Side chains at the interface of a minibinder and D-lactate dehydratase

The starting design was a 73-residue minibinder, modelled with one strand and two helices lying against its target, D-lactate dehydratase.

Target sequence: MFKEDKESVAFHKDQSALWKNTSKLSDFAGKAKDFAAIFYVGGHGPMFDLALDHESQAIIKEFWEAGKVVSAVCHGPIALANVKLSDGSYLVDSSPVTGFTNVEEDQVQLSKYMPALLEDVLKKNGGKFEKATEPWGEKIVVGKSGRLITGQNPNSAAGVGKAIVEAIKS

Starting binder sequence: SDEDRRRFFRALSERFRGTYLISPDATEEDMEEIAEELEEYGEILQNRITVEFNDDGSIDVYDEDGNLLFSAN

This is the structural model for those sequences.
């Protein structure tokens, strides 16, 4: 009973603190209408799988084109970086965006292990990258009709969460 | 190297991450709960870490002083 909640999208907010898809994101293809937002939270793991994950990208496109909030924090924005919309444009093109910065990656000494640098990928695909004045400073960036919400680093995660809730109420 | 990158991915692919589908009635409190795990990771990272790649495919992550912060497969 208790373990069954891990395999479902945590749609029942009064029972679970966590609405996490643990392994079967493809089970929710075609279901964007049932949700208000998708939120990619990540430490470094997403850099190695979500950048080119076609199932993830298709669901992000579905959420976006259904008018939903699309959001990410820290390294999570790598999931958004290569998403193309039905018109062939990148989701992030010409939008204010943020994510874990090259300076922050250098400070943690993990740049040499990354397949690409998140800041560079976002800029390459047309993102208007913004960052806090100091590394590890809180930075939340809201773009594209108020529905593309990104946060720079772990200290920005709560602020992104607040921005998501505000965008959903609009 | 590409080998080091693949080992890093294999070891860390599931840690300190999540993809969340958010209901229309989600609250700020719900979102704060999602944020807490990543905030913990941020404190670990700010210790300026070193990665050791082990022969069994696992990694160990250390702070500047040589203390083990965590291990991953």
């Amino acid at each position: 009973m208790f373990k069954e909640d891990k395999e479902s999208v945590a749609f029942h907010k009064d029972q679970s603190a966590l609405w996490k898809n643990t392994s079967k994101l493809s089970d929710f293809a075609g279901k964007a209408k049932d949700f208000a937002a998708i939120f990619y939270v990540g430490g470094h793991g997403p850099m190695f799988d979500l950048a080119l994950d076609h199932e993830s990208q298709a669901i992000i496109k579905e959420f976006w084109e259904a008018g939903k909030v699309v959001s990410a924090v820290c390294h999570g924005p790598i999931a958004l970086a290569n998403v193309k919309l039905s018109d062939g444009s990148y989701l992030v093109d010409s939008s204010p965006v943020t994510g874990f910065t090259n300076v922050e990656e250098d400070q943690v000494q993990l740049s040499k292990y990354m397949p690409a640098l998140l800041e560079d990928v976002l800029k390459k695909n047309g993102g208007k990258f913004e960052k806090a004045t100091e590394p590890w400073g809180e930075k939340i960036v809201v773009g594209k009709s108020g529905r593309l919400i990104t946060g720079q680093n772990p200290n920005s995660a709560a602020g992104v969460g607040k921005a998501i809730v505000e965008a959903i109420k609009s | 190297s590409d080998e080091d990158r693949r080992r890093f991915f294999r070891a860390l692919s599931e840690r300190f991450r999540g993809t969340y589908l958010i209901s229309p009635d989600a609250t700020e409190e719900d979102m704060e709960e999602i944020a807490e795990e990543l905030e913990e990771y941020g404190e670990i990272l700010q210790n300026r870490i070193t990665v050791e790649f082990n022969d069994d495919g696992s990694i160990d992550v250390y702070d500047e002083d040589g203390n083990l912060l965590f291990s991953a497969n």

The binder's first strand, Arg17 to Ile22, formed backbone hydrogen bonds with two target segments, Trp19 to Asn21 and Ala36 to Val41. Its first helix rested against target Phe48 and Tyr113, and its second ran from target Val165 past Phe39 to Trp136. All structures and outcomes here reflect a computational prediction of the interface rather than an experiment. Each mutant was made from, and compared with, the best design up to that point, called the reference.

The Met31→Phe mutant was predicted to bind about as tightly as the starting design. In the second helix, the ring kept methionine's contacts with target Phe39, Gly161 and Ile164 and added Leu18 and Val165. Covering more of this nonpolar patch brought no clear benefit, and the reference stood.

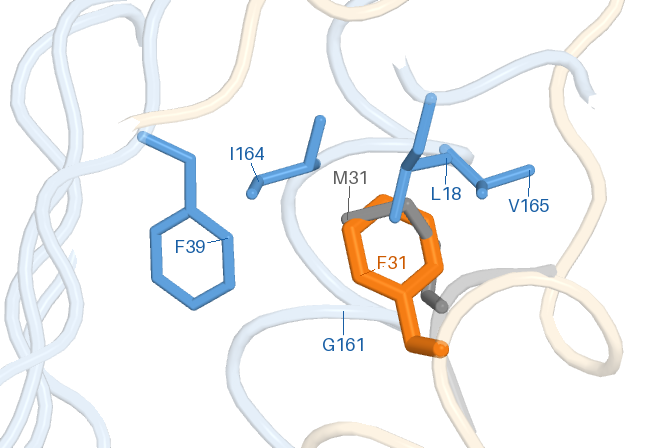
Met31→Phe, with the old side chain gray, the new one orange, and target Leu18, Phe39, Gly161, Ile164 and Val165 blue. Each close-up shows one of several predicted models, with close polar atoms joined by dashes; the text follows the consensus of the predictions, so the two can differ.

Phe8→Leu + Phe9→Leu + Met31→Phe + Gly42→Arg was predicted to stabilize the complex. In the first helix, Leu8 gave up the old ring's contacts, while Leu9 kept target Phe48 and traded Asp49 for His44, Tyr113 and Met114. In the second, Phe31 sat as before, and Arg42 lay against target Trp136 and Pro154, which glycine had hardly reached. Since Phe31 alone had been neutral, the gain probably involved the other edits, though none was isolated. All four were carried into the new reference.

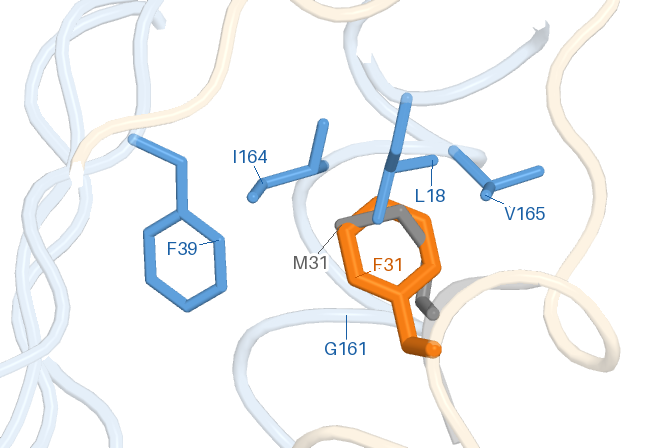
Met31→Phe in the combined mutant, beside target Leu18, Phe39, Gly161, Ile164 and Val165.

Gly18→Phe + Tyr41→His + Arg42→Ser + Gln46→Met was predicted to bind far more weakly. On the strand, Phe18 kept its backbone bond and added contacts with target Trp19 and Lys20. In the second helix, His41 lost tyrosine's hydrogen bonds to target His44, and Ser42 lost target Trp136, which binder Met46 still touched. The shorter side chains may have lacked the reach, although strain from replacing glycine was also possible.

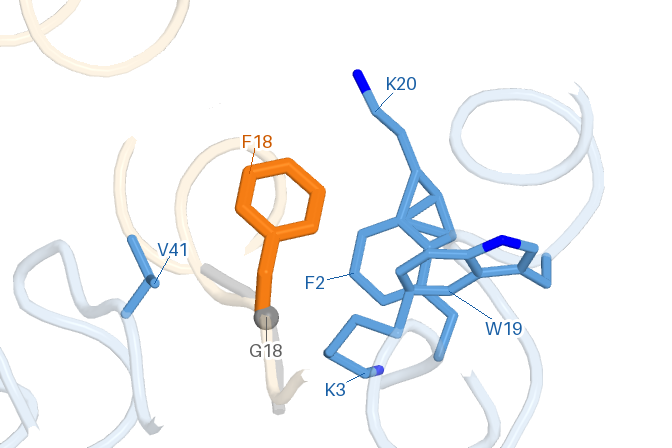
Gly18→Phe, with target Trp19, Lys20 and Val41.

Ser13→Ile left predicted binding essentially unchanged. This first-helix serine had only grazed target His44, Gly45 and Phe48, whereas isoleucine settled against Phe48. Gains and losses elsewhere, including the loss of binder Arg5's hydrogen bond to target Gln109, may have evened out.

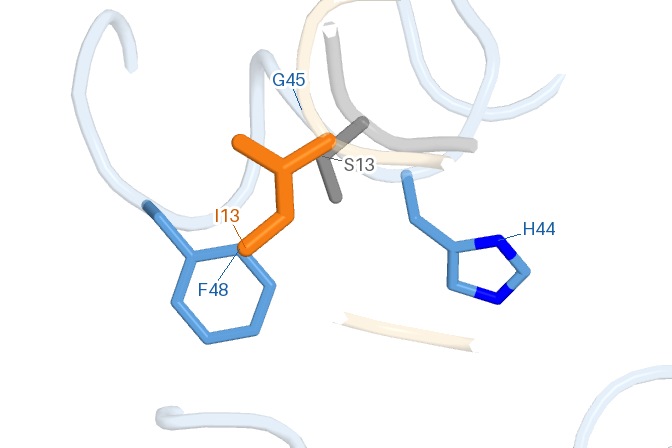
Ser13→Ile near target His44, Gly45 and Phe48.

Glu39→Asp was predicted neither to stabilize nor to destabilize the complex. Both acids merely brushed target Asn155 from the second helix, so shortening the side chain presumably put little at stake.

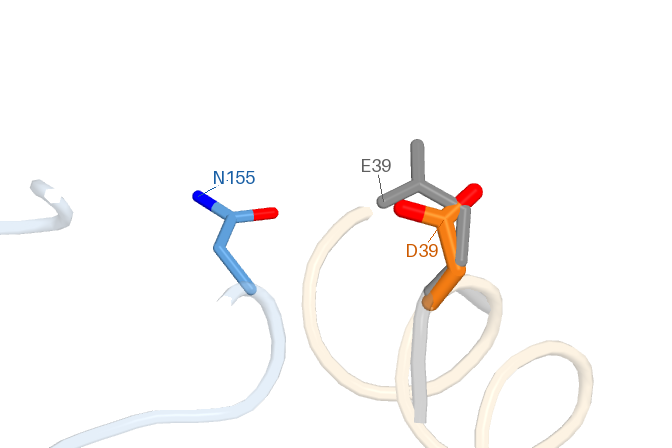
Glu39→Asp beside target Asn155.

The Tyr20→Trp + Ser23→Asp + Ala26→Gly + Glu39→Ala mutant was predicted to bind more weakly. On the strand, Trp20 exchanged target Leu18 and Lys20 for Phe2 and Lys3. In the following loop, Asp23 lost serine's backbone pairing with target Ala17, and the strand's bonds to target Trp19 and Asn21 also disappeared. Binder positions 26 and 39 had little contact to lose, so loosened pairing was the likelier cause.

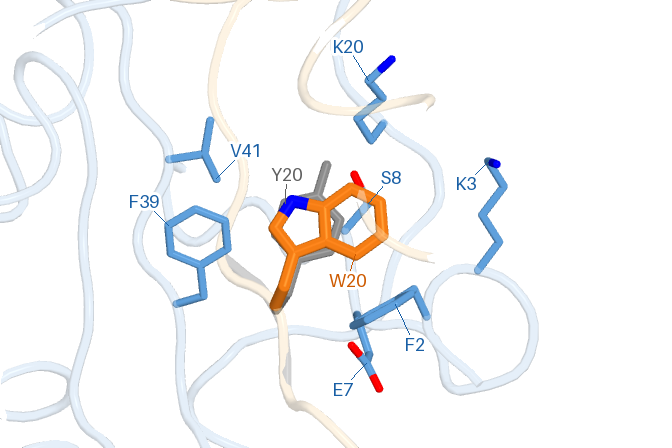
Tyr20→Trp among target Phe2, Lys3, Lys20, Phe39 and Val41.

Leu9→Ala was predicted to destabilize the complex. Leucine had reached from the first helix to target His44, Phe48, Tyr113 and Met114, whereas alanine met only target Leu110. A methyl group was apparently too small to fill this largely aromatic site.

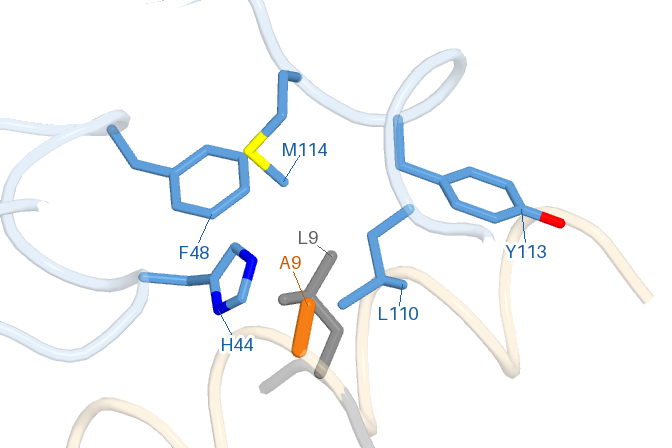
Leu9→Ala, with target His44, Phe48, Leu110, Tyr113 and Met114.

With Ile22→Asp + Ala26→His + Arg42→Thr + Gln46→Trp, the binder was predicted to bind far more weakly. It could not be placed reliably on the target, so its new contacts were unknown. Binder Ile22 had nestled against target Leu18, Ala37 and Phe39, which made a charge there a plausible cause, but any of the edits might have contributed.

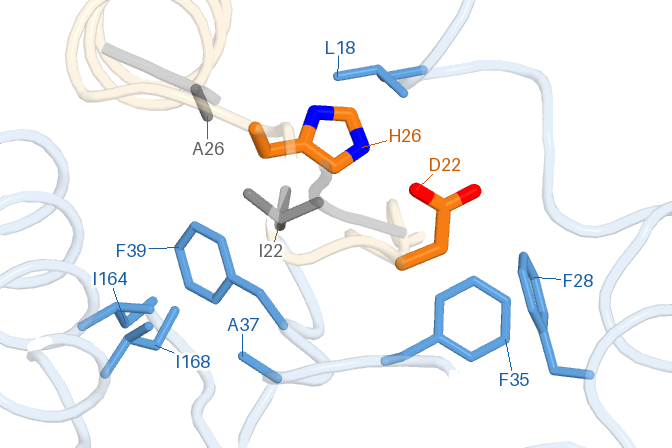
Ile22→Asp + Ala26→His, drawn with target Leu18, Ala37, Phe39 and Ile164.

Thr27→Ala made no appreciable difference to predicted binding. Either residue at this loop position only skimmed target Val165, suggesting that threonine's hydroxyl did little for the interface.

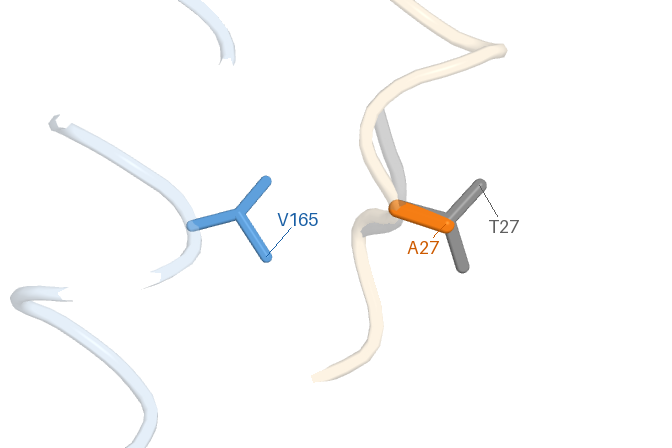
Thr27→Ala near target Val165.

The Ile22→Val mutant was predicted to bind as well as the reference. Valine lost target Phe39 but still touched Leu18 and Ala37, and kept the backbone bonds to target Ala36 and Ala37. Both side chains are nonpolar and beta-branched, a shape that suits strands, which probably explains the tolerance. Isoleucine stayed.

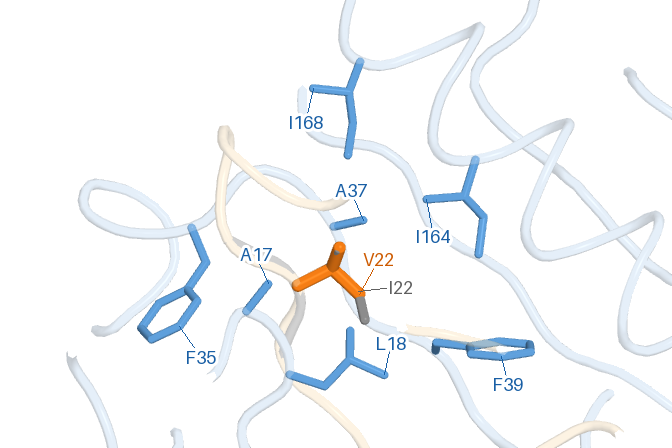
Ile22→Val beside target Leu18, Ala37 and Phe39.

Ile49→Val was predicted to bind more tightly. Neither the reference's isoleucine nor the valine made lasting contact with the target from this loop, so local contacts did not explain the result. Elsewhere, binder Arg42 gained a hydrogen bond to target Asn155, while binder Glu33 approached the like-charged target Asp14. The effect may have been indirect. This mutant became the reference.

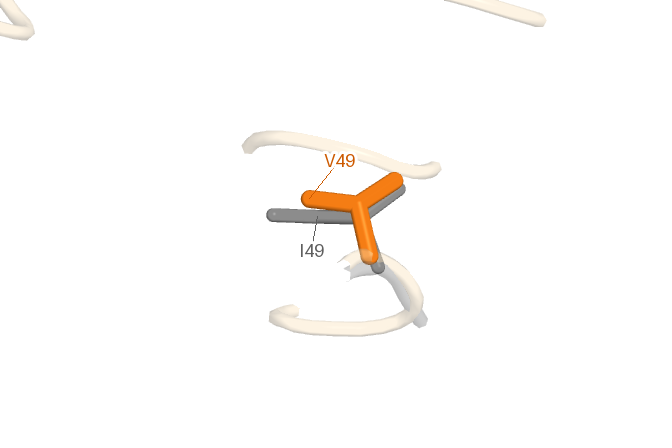
Ile49→Val, with no target residue near enough to draw.

Arg6→Glu + Arg17→Lys + Ile34→Leu + Gln46→Met was predicted to destabilize the complex. The helical positions 6, 34 and 46 kept their partners. On the strand, however, Lys17 lost arginine's salt bridge to target Asp49 and its contacts with Gly45 and Pro46. Lysine preserves the charge but lacks the longer reach and flat guanidinium group, a possible cause that was not tested alone.

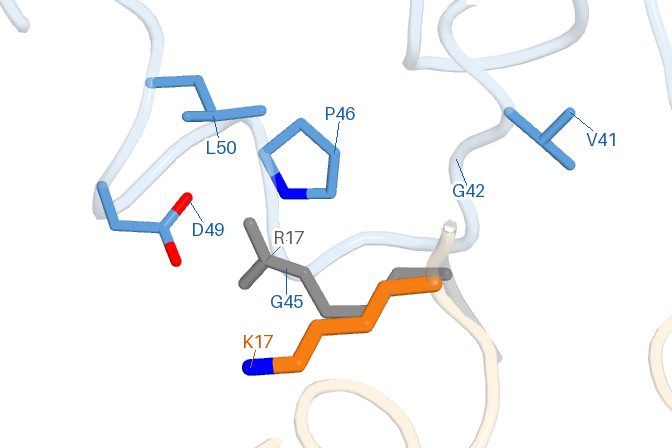
Arg17→Lys, with target Gly45, Pro46 and Asp49.

Ile22→Asp by itself was predicted to destabilize the complex greatly. Aspartate remained beside target Leu18 and Ala37 but lost Phe39, and the binder strand lost its backbone bonds to target Trp19 and Asn21. Valine had given up the same Phe39 contact harmlessly, so the likelier problem was the cost of stripping water from a carboxylate in a nonpolar site. This edit could also account for the earlier combination containing it.

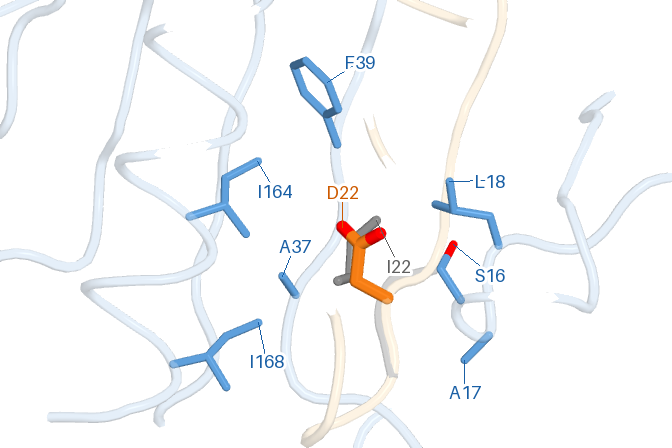
Ile22→Asp among target Leu18, Ala37, Phe39, Ile164 and Ile168.

Leu9→Ser + Leu21→His + Pro24→Arg + Phe31→Gln was predicted to bind much more weakly. The binder shifted on the target. Its Leu21 had sat among target Phe28, Lys31, Phe35, Ile38 and Phe63, whereas His21 met target Phe11 and Val41 and changed backbone partner. Of their former contacts, Ser9 retained only target Phe48 and Gln31 only target Gly161, while loop residue 24 moved from target Ala36 to Asp34 and Phe35. Making several hydrophobic anchors polar at once probably unseated the binder.

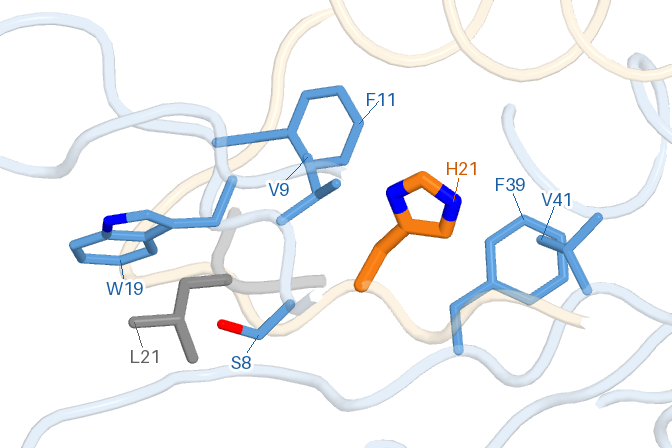
Leu21→His, with the old binder overlaid on the new pose, near target Phe11, Trp19, Phe39 and Val41.

For Arg5→Ser, predicted stability stayed about level. Serine, in the first helix, kept contact with target Tyr113 but lost the hydrogen bond to Gln109. That bond was apparently dispensable, as is common where water competes for polar groups.

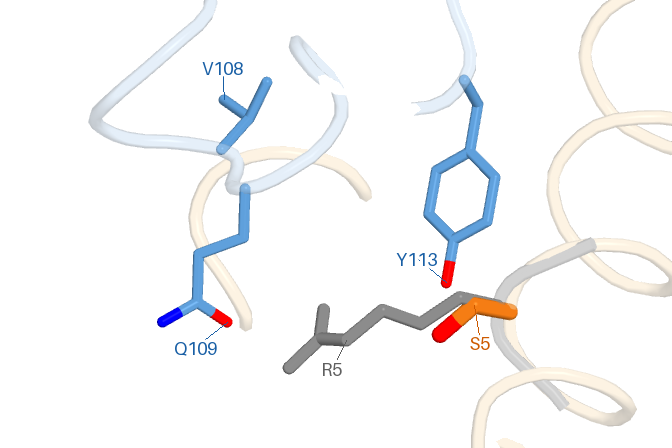
Arg5→Ser beside target Val108, Gln109 and Tyr113.

Leu9→Asp + Asp25→Trp + Glu28→Arg + Gln46→Lys was predicted to destabilize the complex severely. Binder Asp9 lost all of leucine's contacts, and binder Asp2 let go of target Lys112 and Tyr113. In the second helix, Arg28 formed a salt bridge with target Glu166 but faced the like-charged Lys162, trading one repulsion for another. Binder Trp25 met target Ala17, and Lys46 stayed against target Trp136. Given the alanine result, the loss of Leu9 probably contributed.

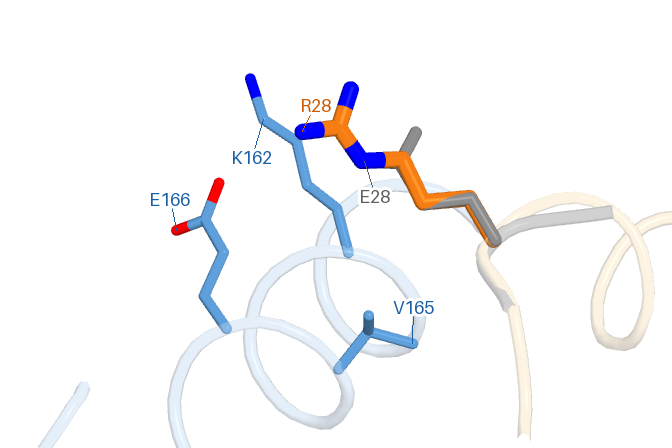
Glu28→Arg, with target Lys162, Val165 and Glu166.

Phe31→Tyr was predicted to bind much like the reference. The ring kept target Leu18, Phe39, Gly161 and Ile164 and lost only Val165. With methionine, phenylalanine and tyrosine all tolerated, this patch seemed to accept various large, mostly nonpolar side chains.

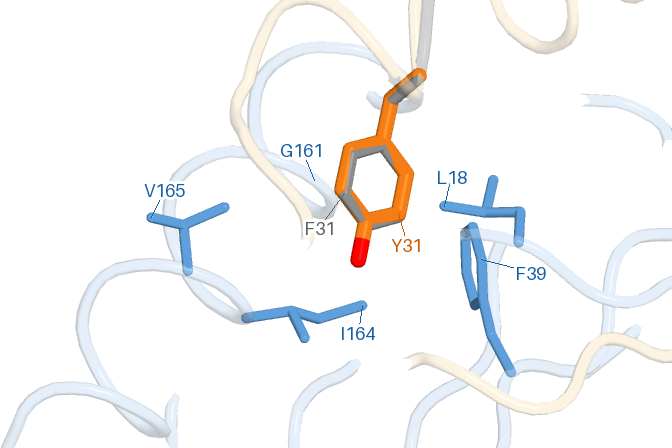
Phe31→Tyr against target Leu18, Phe39, Gly161, Ile164 and Val165.

Leu21→Tyr had no clear effect on predicted stability. Tyrosine preserved the strand's backbone bond to target Trp19 and its contacts with target Phe28, Phe35, Ile38 and Phe63, exchanging Lys31 for Asn21. The aromatic cluster appeared to accommodate a ring without rewarding it, and leucine was retained.

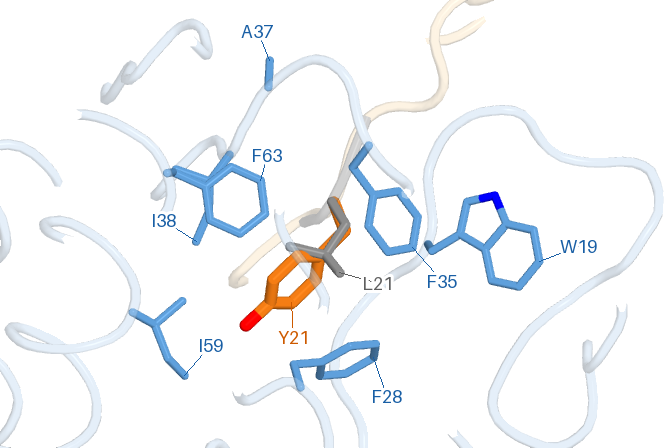
Leu21→Tyr among target Trp19, Phe28, Phe35, Ile38 and Phe63.

The best design overall carried Phe8→Leu + Phe9→Leu + Met31→Phe + Gly42→Arg + Ile49→Val. It was predicted to bind far more tightly than the starting design, with a confidently modelled interface.

Final binder sequence: SDEDRRRLLRALSERFRGTYLISPDATEEDFEEIAEELEEYREILQNRVTVEFNDDGSIDVYDEDGNLLFSAN

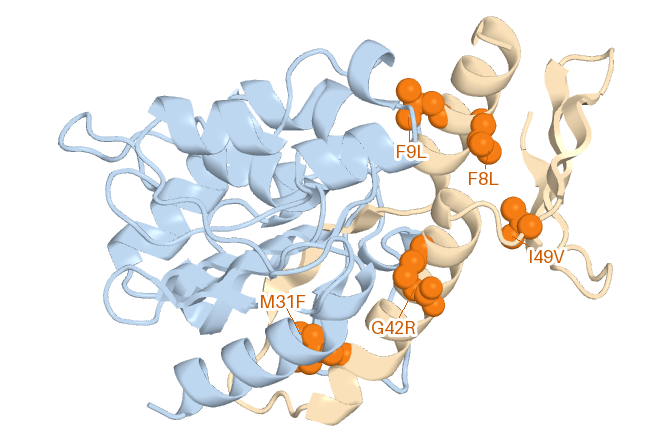
The final complex, with the target pale blue, the binder pale orange, and side chains that differ from the start as orange spheres.

Against this target, the predictions favored a binder strand paired along both edges, with leucine or tyrosine at position 21 and isoleucine or valine at 22. In the helices they favored leucine at 9, against target Phe48 and Tyr113, and a large, mostly nonpolar residue at 31, against target Phe39. Evidence from combined edits alone supported binder Arg17 beside target Asp49, Tyr41 beside target His44, and Arg42 along target Trp136. Valine at binder position 49 helped without a direct contact, while peripheral positions 5, 13, 27 and 39 tolerated the single edits tried. The predictions disfavored a negative charge at 22 and too small a side chain at 9, along with combinations that made the hydrophobic anchors polar or loosened the strand's backbone pairing.